# An acidic minibinder on a basic face of an OmpH protein

An arginine marks the middle of this site, on a helix lined with further arginines and lysines. The target is an OmpH family outer membrane protein from Bacteroidota, and the binder is a 94-residue helical miniprotein. All structures and changes in binding described here come from computation, not experiment.

Target sequence: MKSFLVASVLMLSGAAVYAQDFESDLKKMNEQIESAYKDKKVTMVEYGKLMREQDLIKAALEKAKADDVMTSDEKNRINSRIIRSKKRLAKYKTNREVY

Starting binder: SENIEKFKEKLKILEEIDLEEIKENPEEVKEEVEELKEDIKELMGDSDDAEEVDLLIDDIKSNNYENQPKAVYHDLEALRDVLKEIIKDLEKQQ

Structure prediction before any mutation:
């Protein structure tokens, strides 16, 4: 019955397993973009740019997986694009806050 | 190698663009990134790198330079990061 905590705590034990969570990273990122837009922390233009980038990363991920096992270079490229997208979201959110 | 030197020179130019340059010289900023887009497309065609460069350059050009120069600056940061990775990849091929 306590298996739910194990499932929630099953943080990845290796780089290869962690790298295969790109789809989870993109879903979480998409939710964060949607939340930022609903909360008016990013403009409609900024939202559109982030969503277009998400679609591009997803397409690149699907293409890399279709060829067989992803190479280290493909994994690094996908990860870098996700990191850049997260960085852009964070910077856009600070441009909209009033202090 | 000639492409590497060209891209390193472009990287230096892009790294010097600050908020004041964005506000005062928007057409020059757009021209610089459009030159990079053409050079990347010529060298790399339909690669994932070329697609990301296209996206970021369209983003850079679509901003309101008068009212939202910070969004331009942040999009330029992302473009420079991609260009740095492209330069590294080209250096590995030598």
């Amino acid at each position: 019955m306590k298996s739910f905590l194990v499932a929630s705590v099953l943080m990845l034990s290796g780089a290869a397993v962690y790298a295969q969570d790109f789809e989870s990273d993109l879903k979480k990122m998409n939710e964060q973009i949607e939340s930022a837009y609903k909360d008016k922390k990013v403009t409609m233009v900024e939202y559109g740019k982030l969503m277009r980038e998400q679609d591009l990363i997803k397409a690149a991920l699907e293409k890399a997986k279709a060829d067989d096992v992803m190479t280290s270079d493909e994994k690094n490229r996908i990860n870098s694009r996700i990191i850049r997208s997260k960085k852009r979201l964070a910077k856009y959110k600070t441009n909209r806050e009033v202090y | 190698s000639e492409n590497i030197e060209k891209f390193k020179e472009k990287l230096k130019i892009l790294e010097e663009i600050d908020l004041e340059e964005i506000k005062e010289n928007p057409e020059e900023v757009k021209e610089e990134v459009e030159e990079l887009k053409e050079d990347i497309k010529e060298l790399m065609g339909d690669s994932d790198d070329a697609e990301e460069v296209d996206l970021l350059i369209d983003d850079i050009k679509s901003n309101n330079y008068e009212n939202q120069p910070k969004a331009v600056y942040h999009d330029l940061e992302a473009l420079r990061d991609v260009l740095k990775e492209i330069i590294k990849d080209l250096e590995k091929q030598q």

The binder's fourth and fifth helices present mostly acidic side chains to the target, whose central arginine is Arg84. Each candidate adds mutations to the running best, initially the starting binder, and is compared with it.

## The arginine face and the rim

The binder's Asp49 forms a salt bridge with target Arg77, and its Val82 rests against target Arg84. Assume D49Q+V82A is introduced: is binding predicted to drop? Yes, sharply. The candidate cannot be placed reliably on the target, so its contacts are unknown. It gives up both a charge and some nonpolar surface, and this pair alone cannot show which matters.

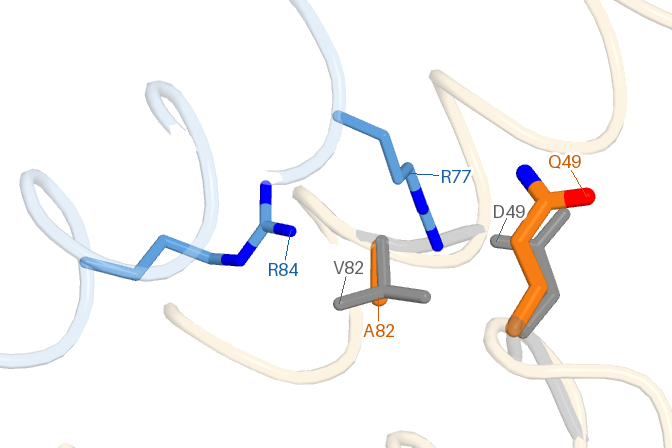
D49Q+V82A laid onto the earlier pose by target Arg77 and Arg84, with old side chains gray, new ones orange and target residues blue. Dashes in these pictures mark polar contacts in a single prediction; the text counts only contacts that most of the models share.

Binder Val29 lies outside the interface, while Ala71 grazes target Glu46, Lys49, Tyr92 and Asn95. Could you tell whether V29T+A71E improves predicted affinity? No, it drops. Thr29 stays out of contact, Glu71 leans on target Lys91, and the binder repositions. The longer side chain may crowd the rim, though Thr29 could also affect the fold.

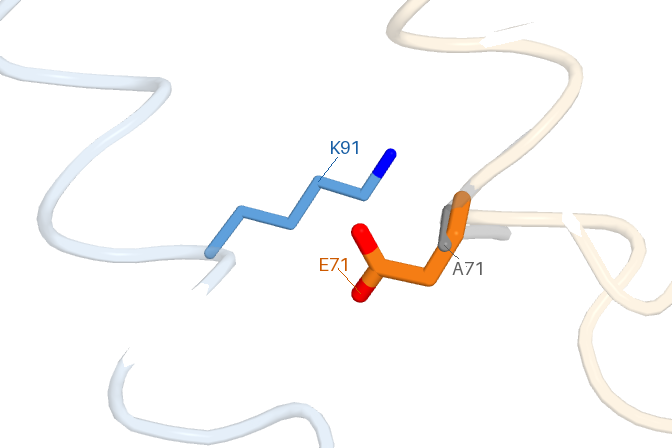
A71E near target Lys91, with the old binder laid onto the new pose.

Now take V82A alone, trimming the binder valine that lies against target Arg84. Up, down or flat: where does predicted binding go? Far down. Ala82 hardly reaches Arg84, the binder moves, and its Asp59 loses the salt bridge to target Arg52. Arginine has a hydrocarbon stem beneath its charged tip, and valine probably steadies the interface by covering it.

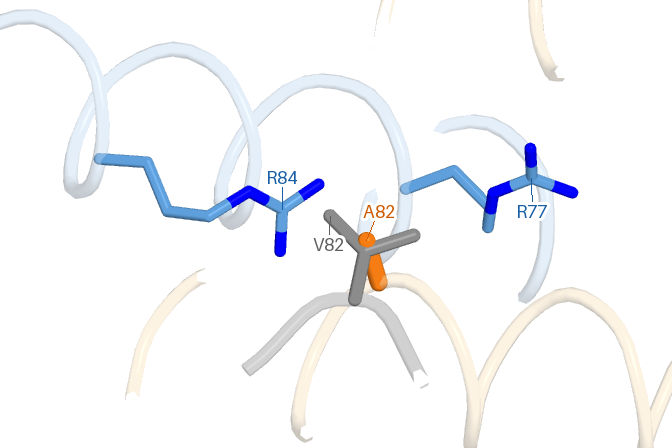
V82A with target Arg77 and Arg84.

## The lysine pair and the loop

On the fifth helix, binder Glu77 pairs with target Lys91. If E77D goes in, is the modelled complex more or less stable? More stable, and this candidate becomes the running best. Asp77 pairs with target Lys87, and binder His74 gains contact with target Asn95, although binder Glu85 loses its bonds to Ser80 and Arg84. The shorter acid may hold its charge in a better place beside the lysines.

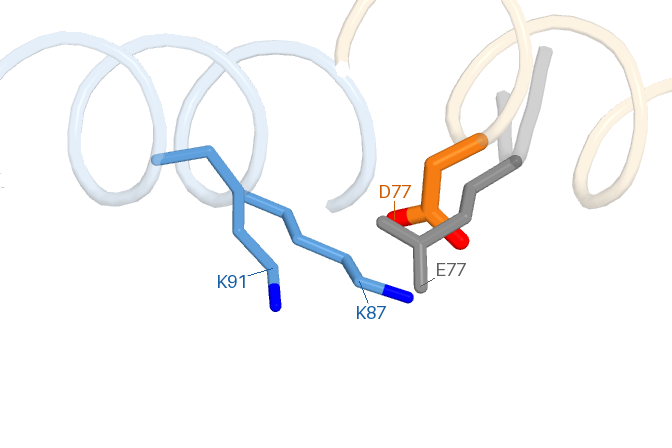
E77D with target Lys87 and Lys91.

In the new running best, binder Asp49 only brushes target Arg77, and Gln68, in a loop, lies against target Glu97 and Tyr99. Assume D49Q+Q68V is made: should predicted binding fall? Yes, it falls. Gln49 rests on Arg77, Val68 just grazes target Asn95, and binder Lys70 and Ala71 lose backbone hydrogen bonds to Glu97. Either the missing charge or the loosened loop could be responsible.

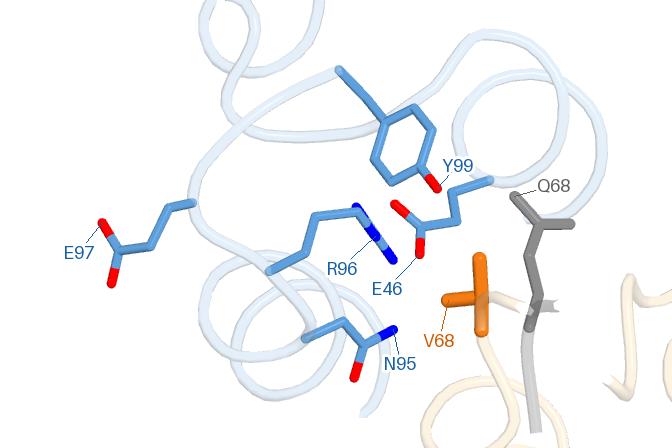
Q68V with target Glu46, Asn95, Arg96, Glu97 and Tyr99.

## The centre of the interface

Threonine has nearly the shape of binder Val82, which sits against target Arg84. Would you say V82T improves computed affinity? No, it drops steeply. Thr82 makes only a glancing contact with target Arg77, and some binder contacts with Asn95 and Glu97 disappear. Together with the alanine result, this suggests that the position needs both valine's bulk and its nonpolar character.

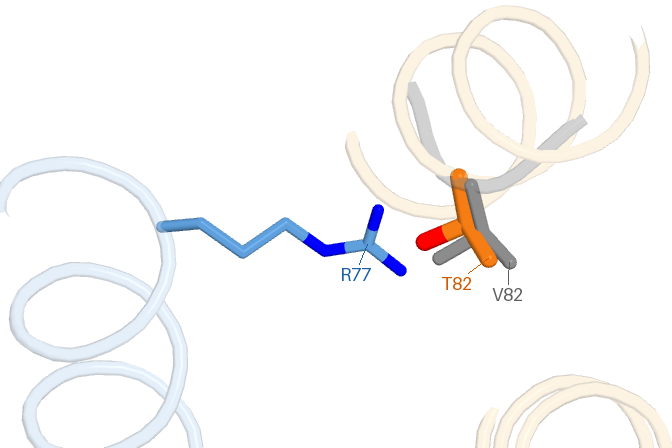
V82T near target Arg77, with the old binder laid onto the new pose.

Binder Leu55 nestles against target Arg52, Glu53 and Leu56, while Asp75 forms salt bridges with target Lys49 and Arg88 and a hydrogen bond with Tyr92. Is predicted binding up, down or flat with L55I+D75S? Down, by a lot. Ile55 keeps Arg52 and Leu56, but Ser75 merely brushes target Lys91. Losing the aspartate's network is the likelier cause, though neither mutation is tested alone.

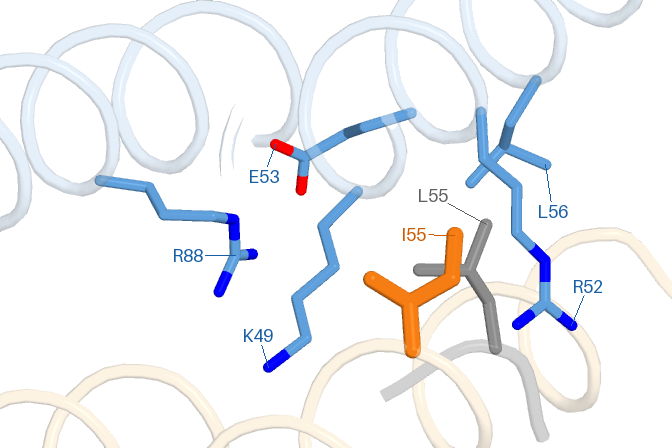
L55I with target Lys49, Arg52, Glu53, Leu56 and Arg88.

Binder Glu52 pairs with target Arg81 and Arg84, but also lies near the like charge of target Glu53. With E52R+L55I, which again alters that neighbouring binder leucine, is the predicted complex more or less stable? Much less stable, and no dependable placement emerges. An arginine facing arginines plausibly brings more repulsion than it relieves, although Ile55 may contribute.

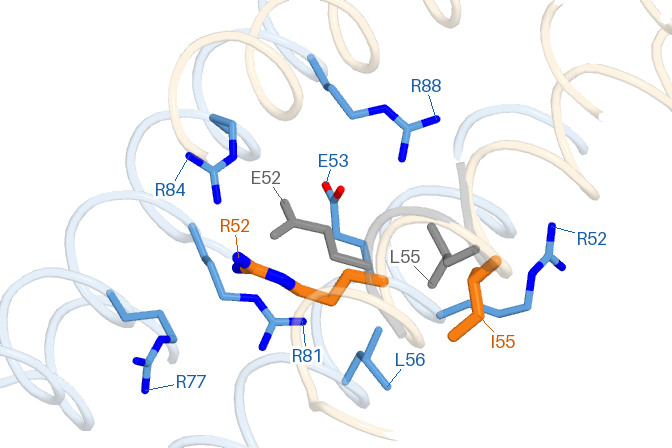
E52R+L55I laid onto the earlier pose, with target Arg52, Glu53, Leu56, Arg77, Arg81, Arg84 and Arg88.

## Along the binder's fifth and fourth helices

Binder His74 contacts target Lys91, Tyr92 and Asn95, and Glu85 now only skims target Ser80 and Arg84. Assume H74N+E85D is introduced: is binding predicted to weaken? No, it is predicted to strengthen, and both mutations join E77D in the running best. Asn74 keeps just the Lys91 contact, while Asp85 forms a salt bridge with Arg84. That bridge is an appealing explanation, but the gain belongs to the pair.

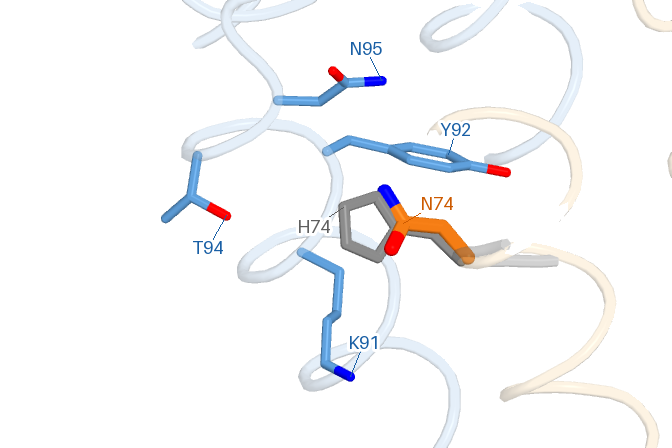
H74N with target Lys91, Tyr92, Thr94 and Asn95.

Binder Asp48 pairs with target Lys63, and Asp77 now reaches both target Lys87 and Lys91. Can you tell whether D48W+D77N raises predicted affinity? No, it falls heavily. Trp48 lies against target Leu56, Ala60 and Arg81, Asn77 has no lasting contact, and the binder sits differently. The added nonpolar contact apparently cannot make up for salt bridges lost at both ends of the site.

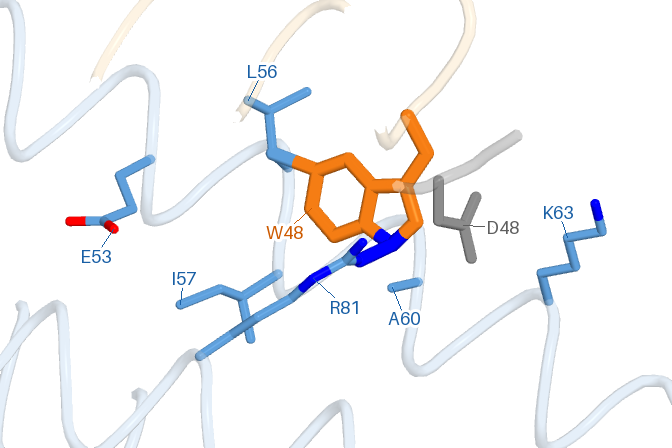
D48W with target Glu53, Leu56, Ile57, Ala60, Lys63 and Arg81.

The binder's small Ala78 tucks against target Arg88. Up, down or flat: what does A78Q do to modelled binding? Down. Gln78 touches Arg84 and Arg88 and forms hydrogen bonds with Lys91 and the Arg84 backbone. However, binder Asp77 and Asp81 lose their salt bridges to target Lys87, and binder Leu56 leaves Arg88. The larger side chain seems to gain contacts at its neighbours' expense.

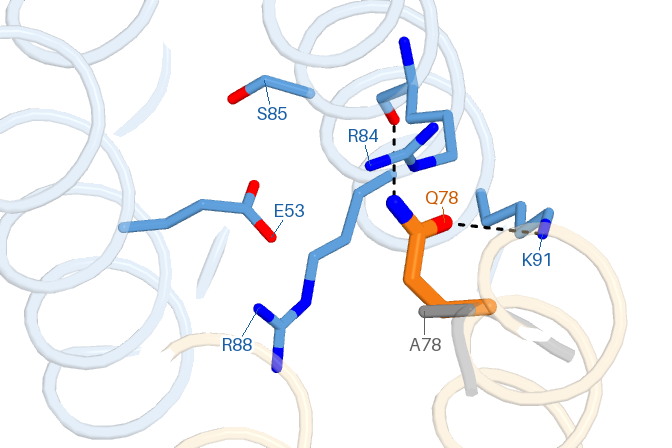
A78Q with target Glu53, Arg84, Ser85, Arg88 and Lys91.

In this running best, binder Asp49 forms a salt bridge with target Arg77. If D49Q goes in alone, is the computed complex more or less stable? Less stable. Gln49 still touches Arg77 but cannot form an ion pair, and little else changes. The negative charge itself therefore seems useful.

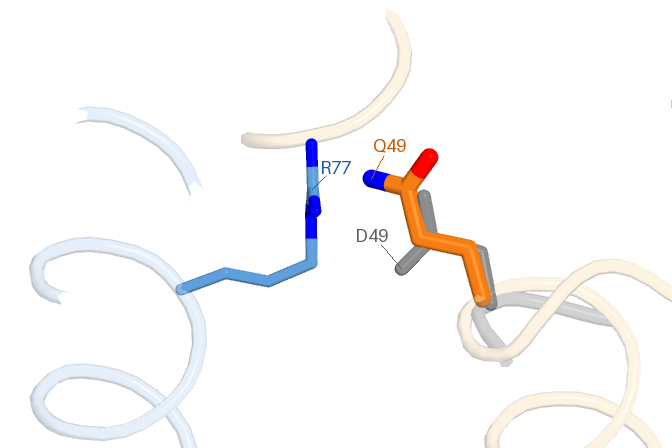
D49Q with target Arg77.

Binder Ala78 sits against target Arg88, and Asp85 pairs with target Arg84. Assume A78L+D85W is introduced: is binding predicted to drop? Yes, greatly. Leu78 meets Arg84, Trp85 lies on target Asn76 and Arg77, and the repositioned binder loses the bridge from its Asp48 to target Lys63. Added bulk and lost charge could both contribute.

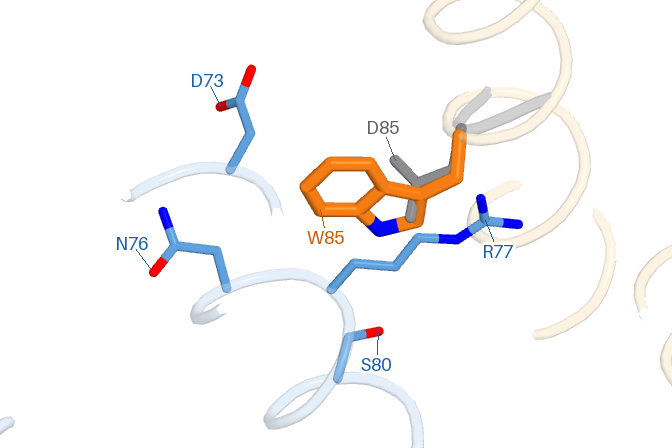
D85W with target Asp73, Asn76, Arg77 and Ser80, and the old binder laid onto the new pose.

## The loop edge and the flanks of the site

Binder Gln68 touches target Glu97, while binder Lys92 has no regular partner on the target. Could you say whether Q68I+K92E improves predicted affinity? No, it drops a long way. Neither new residue holds a contact, and farther off, binder Asp59 loses its bridge to target Arg52. Like valine, isoleucine may suit this polar edge poorly, but the local contacts do not explain so large a loss.

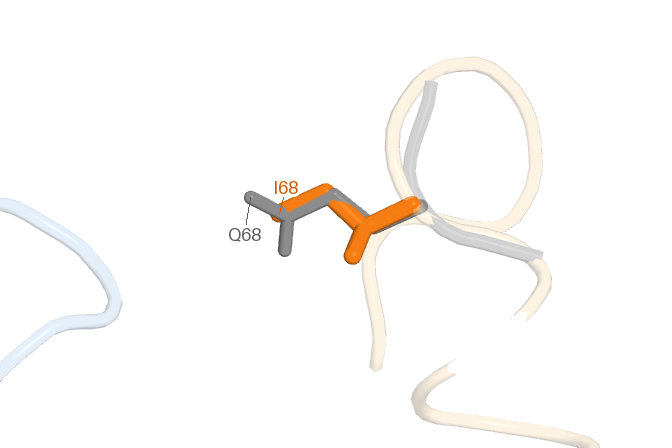
Q68I with the old binder laid onto the new pose and no target residue near enough to draw.

The binder's Leu56 leans on target Arg88. Does L56I send predicted binding up, down or leave it flat? Down. Ile56 only grazes target Glu53 and Arg88, and the other contacts hold. Isoleucine branches closer to the backbone, so it probably cannot cover the arginine as leucine does.

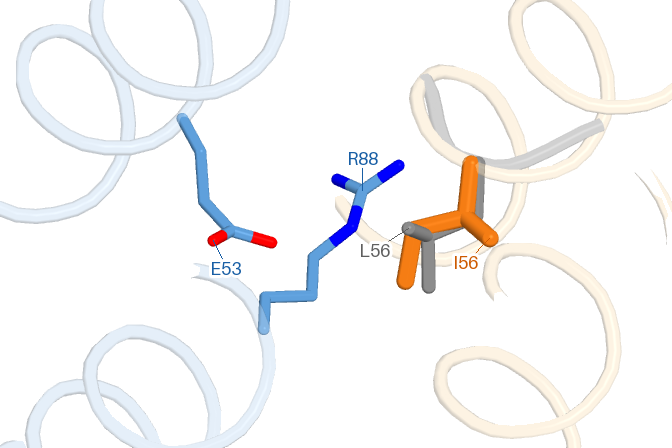
L56I with target Glu53 and Arg88.

Binder Asp48 and Asp85 pair with target Lys63 and Arg84, respectively. If D48L+D85A goes in, is the modelled complex more or less stable? Far less stable. Leu48 meets target Ala59 and Ala60, Ala85 touches target Arg77, and the binder settles in a different position. Again, nonpolar contacts seem a poor trade for ion pairs, though the two mutations cannot be separated.

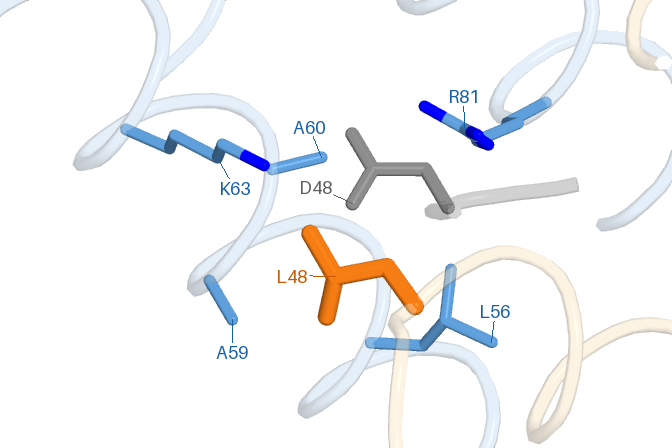
D48L with target Leu56, Ala59, Ala60, Lys63 and Arg81.

## What this target wants from a binder

The best design overall carries H74N+E77D+E85D. It is predicted to bind far better than the starting binder, with a confidently modelled interface.

Final binder: SENIEKFKEKLKILEEIDLEEIKENPEEVKEEVEELKEDIKELMGDSDDAEEVDLLIDDIKSNNYENQPKAVYNDLDALRDVLKDIIKDLEKQQ

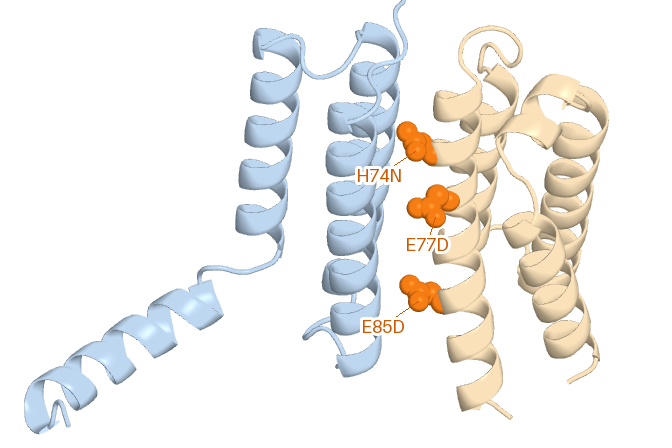
The final complex, with the target pale blue, the binder pale orange and side chains that differ from the start as orange spheres.

The predictions favor acids placed along the target's basic face. Binder Asp49 meets target Arg77, and Asp77, preferred over glutamate, meets Lys87 and Lys91. They also favor keeping binder Asp48 by target Lys63, Glu52 by Arg81 and Arg84, Asp75 by Lys49 and Arg88, and Asp85 by Arg84, though these positions change only in pairs. Binder Asp59 and Asp81 add salt bridges that go untested.

Between the charges, the predictions favor closely fitting nonpolar side chains: binder Val82 against target Arg84, with Leu56 and a small Ala78 against Arg88. At the loop edge they lean toward a polar Gln68 beside target Glu97.

They argue against neutralizing or reversing the interface acids, enlarging position 78, shrinking Val82 or making it polar, and replacing the binder's Leu56 with isoleucine. A new contact appears worthwhile only when the surrounding ones survive.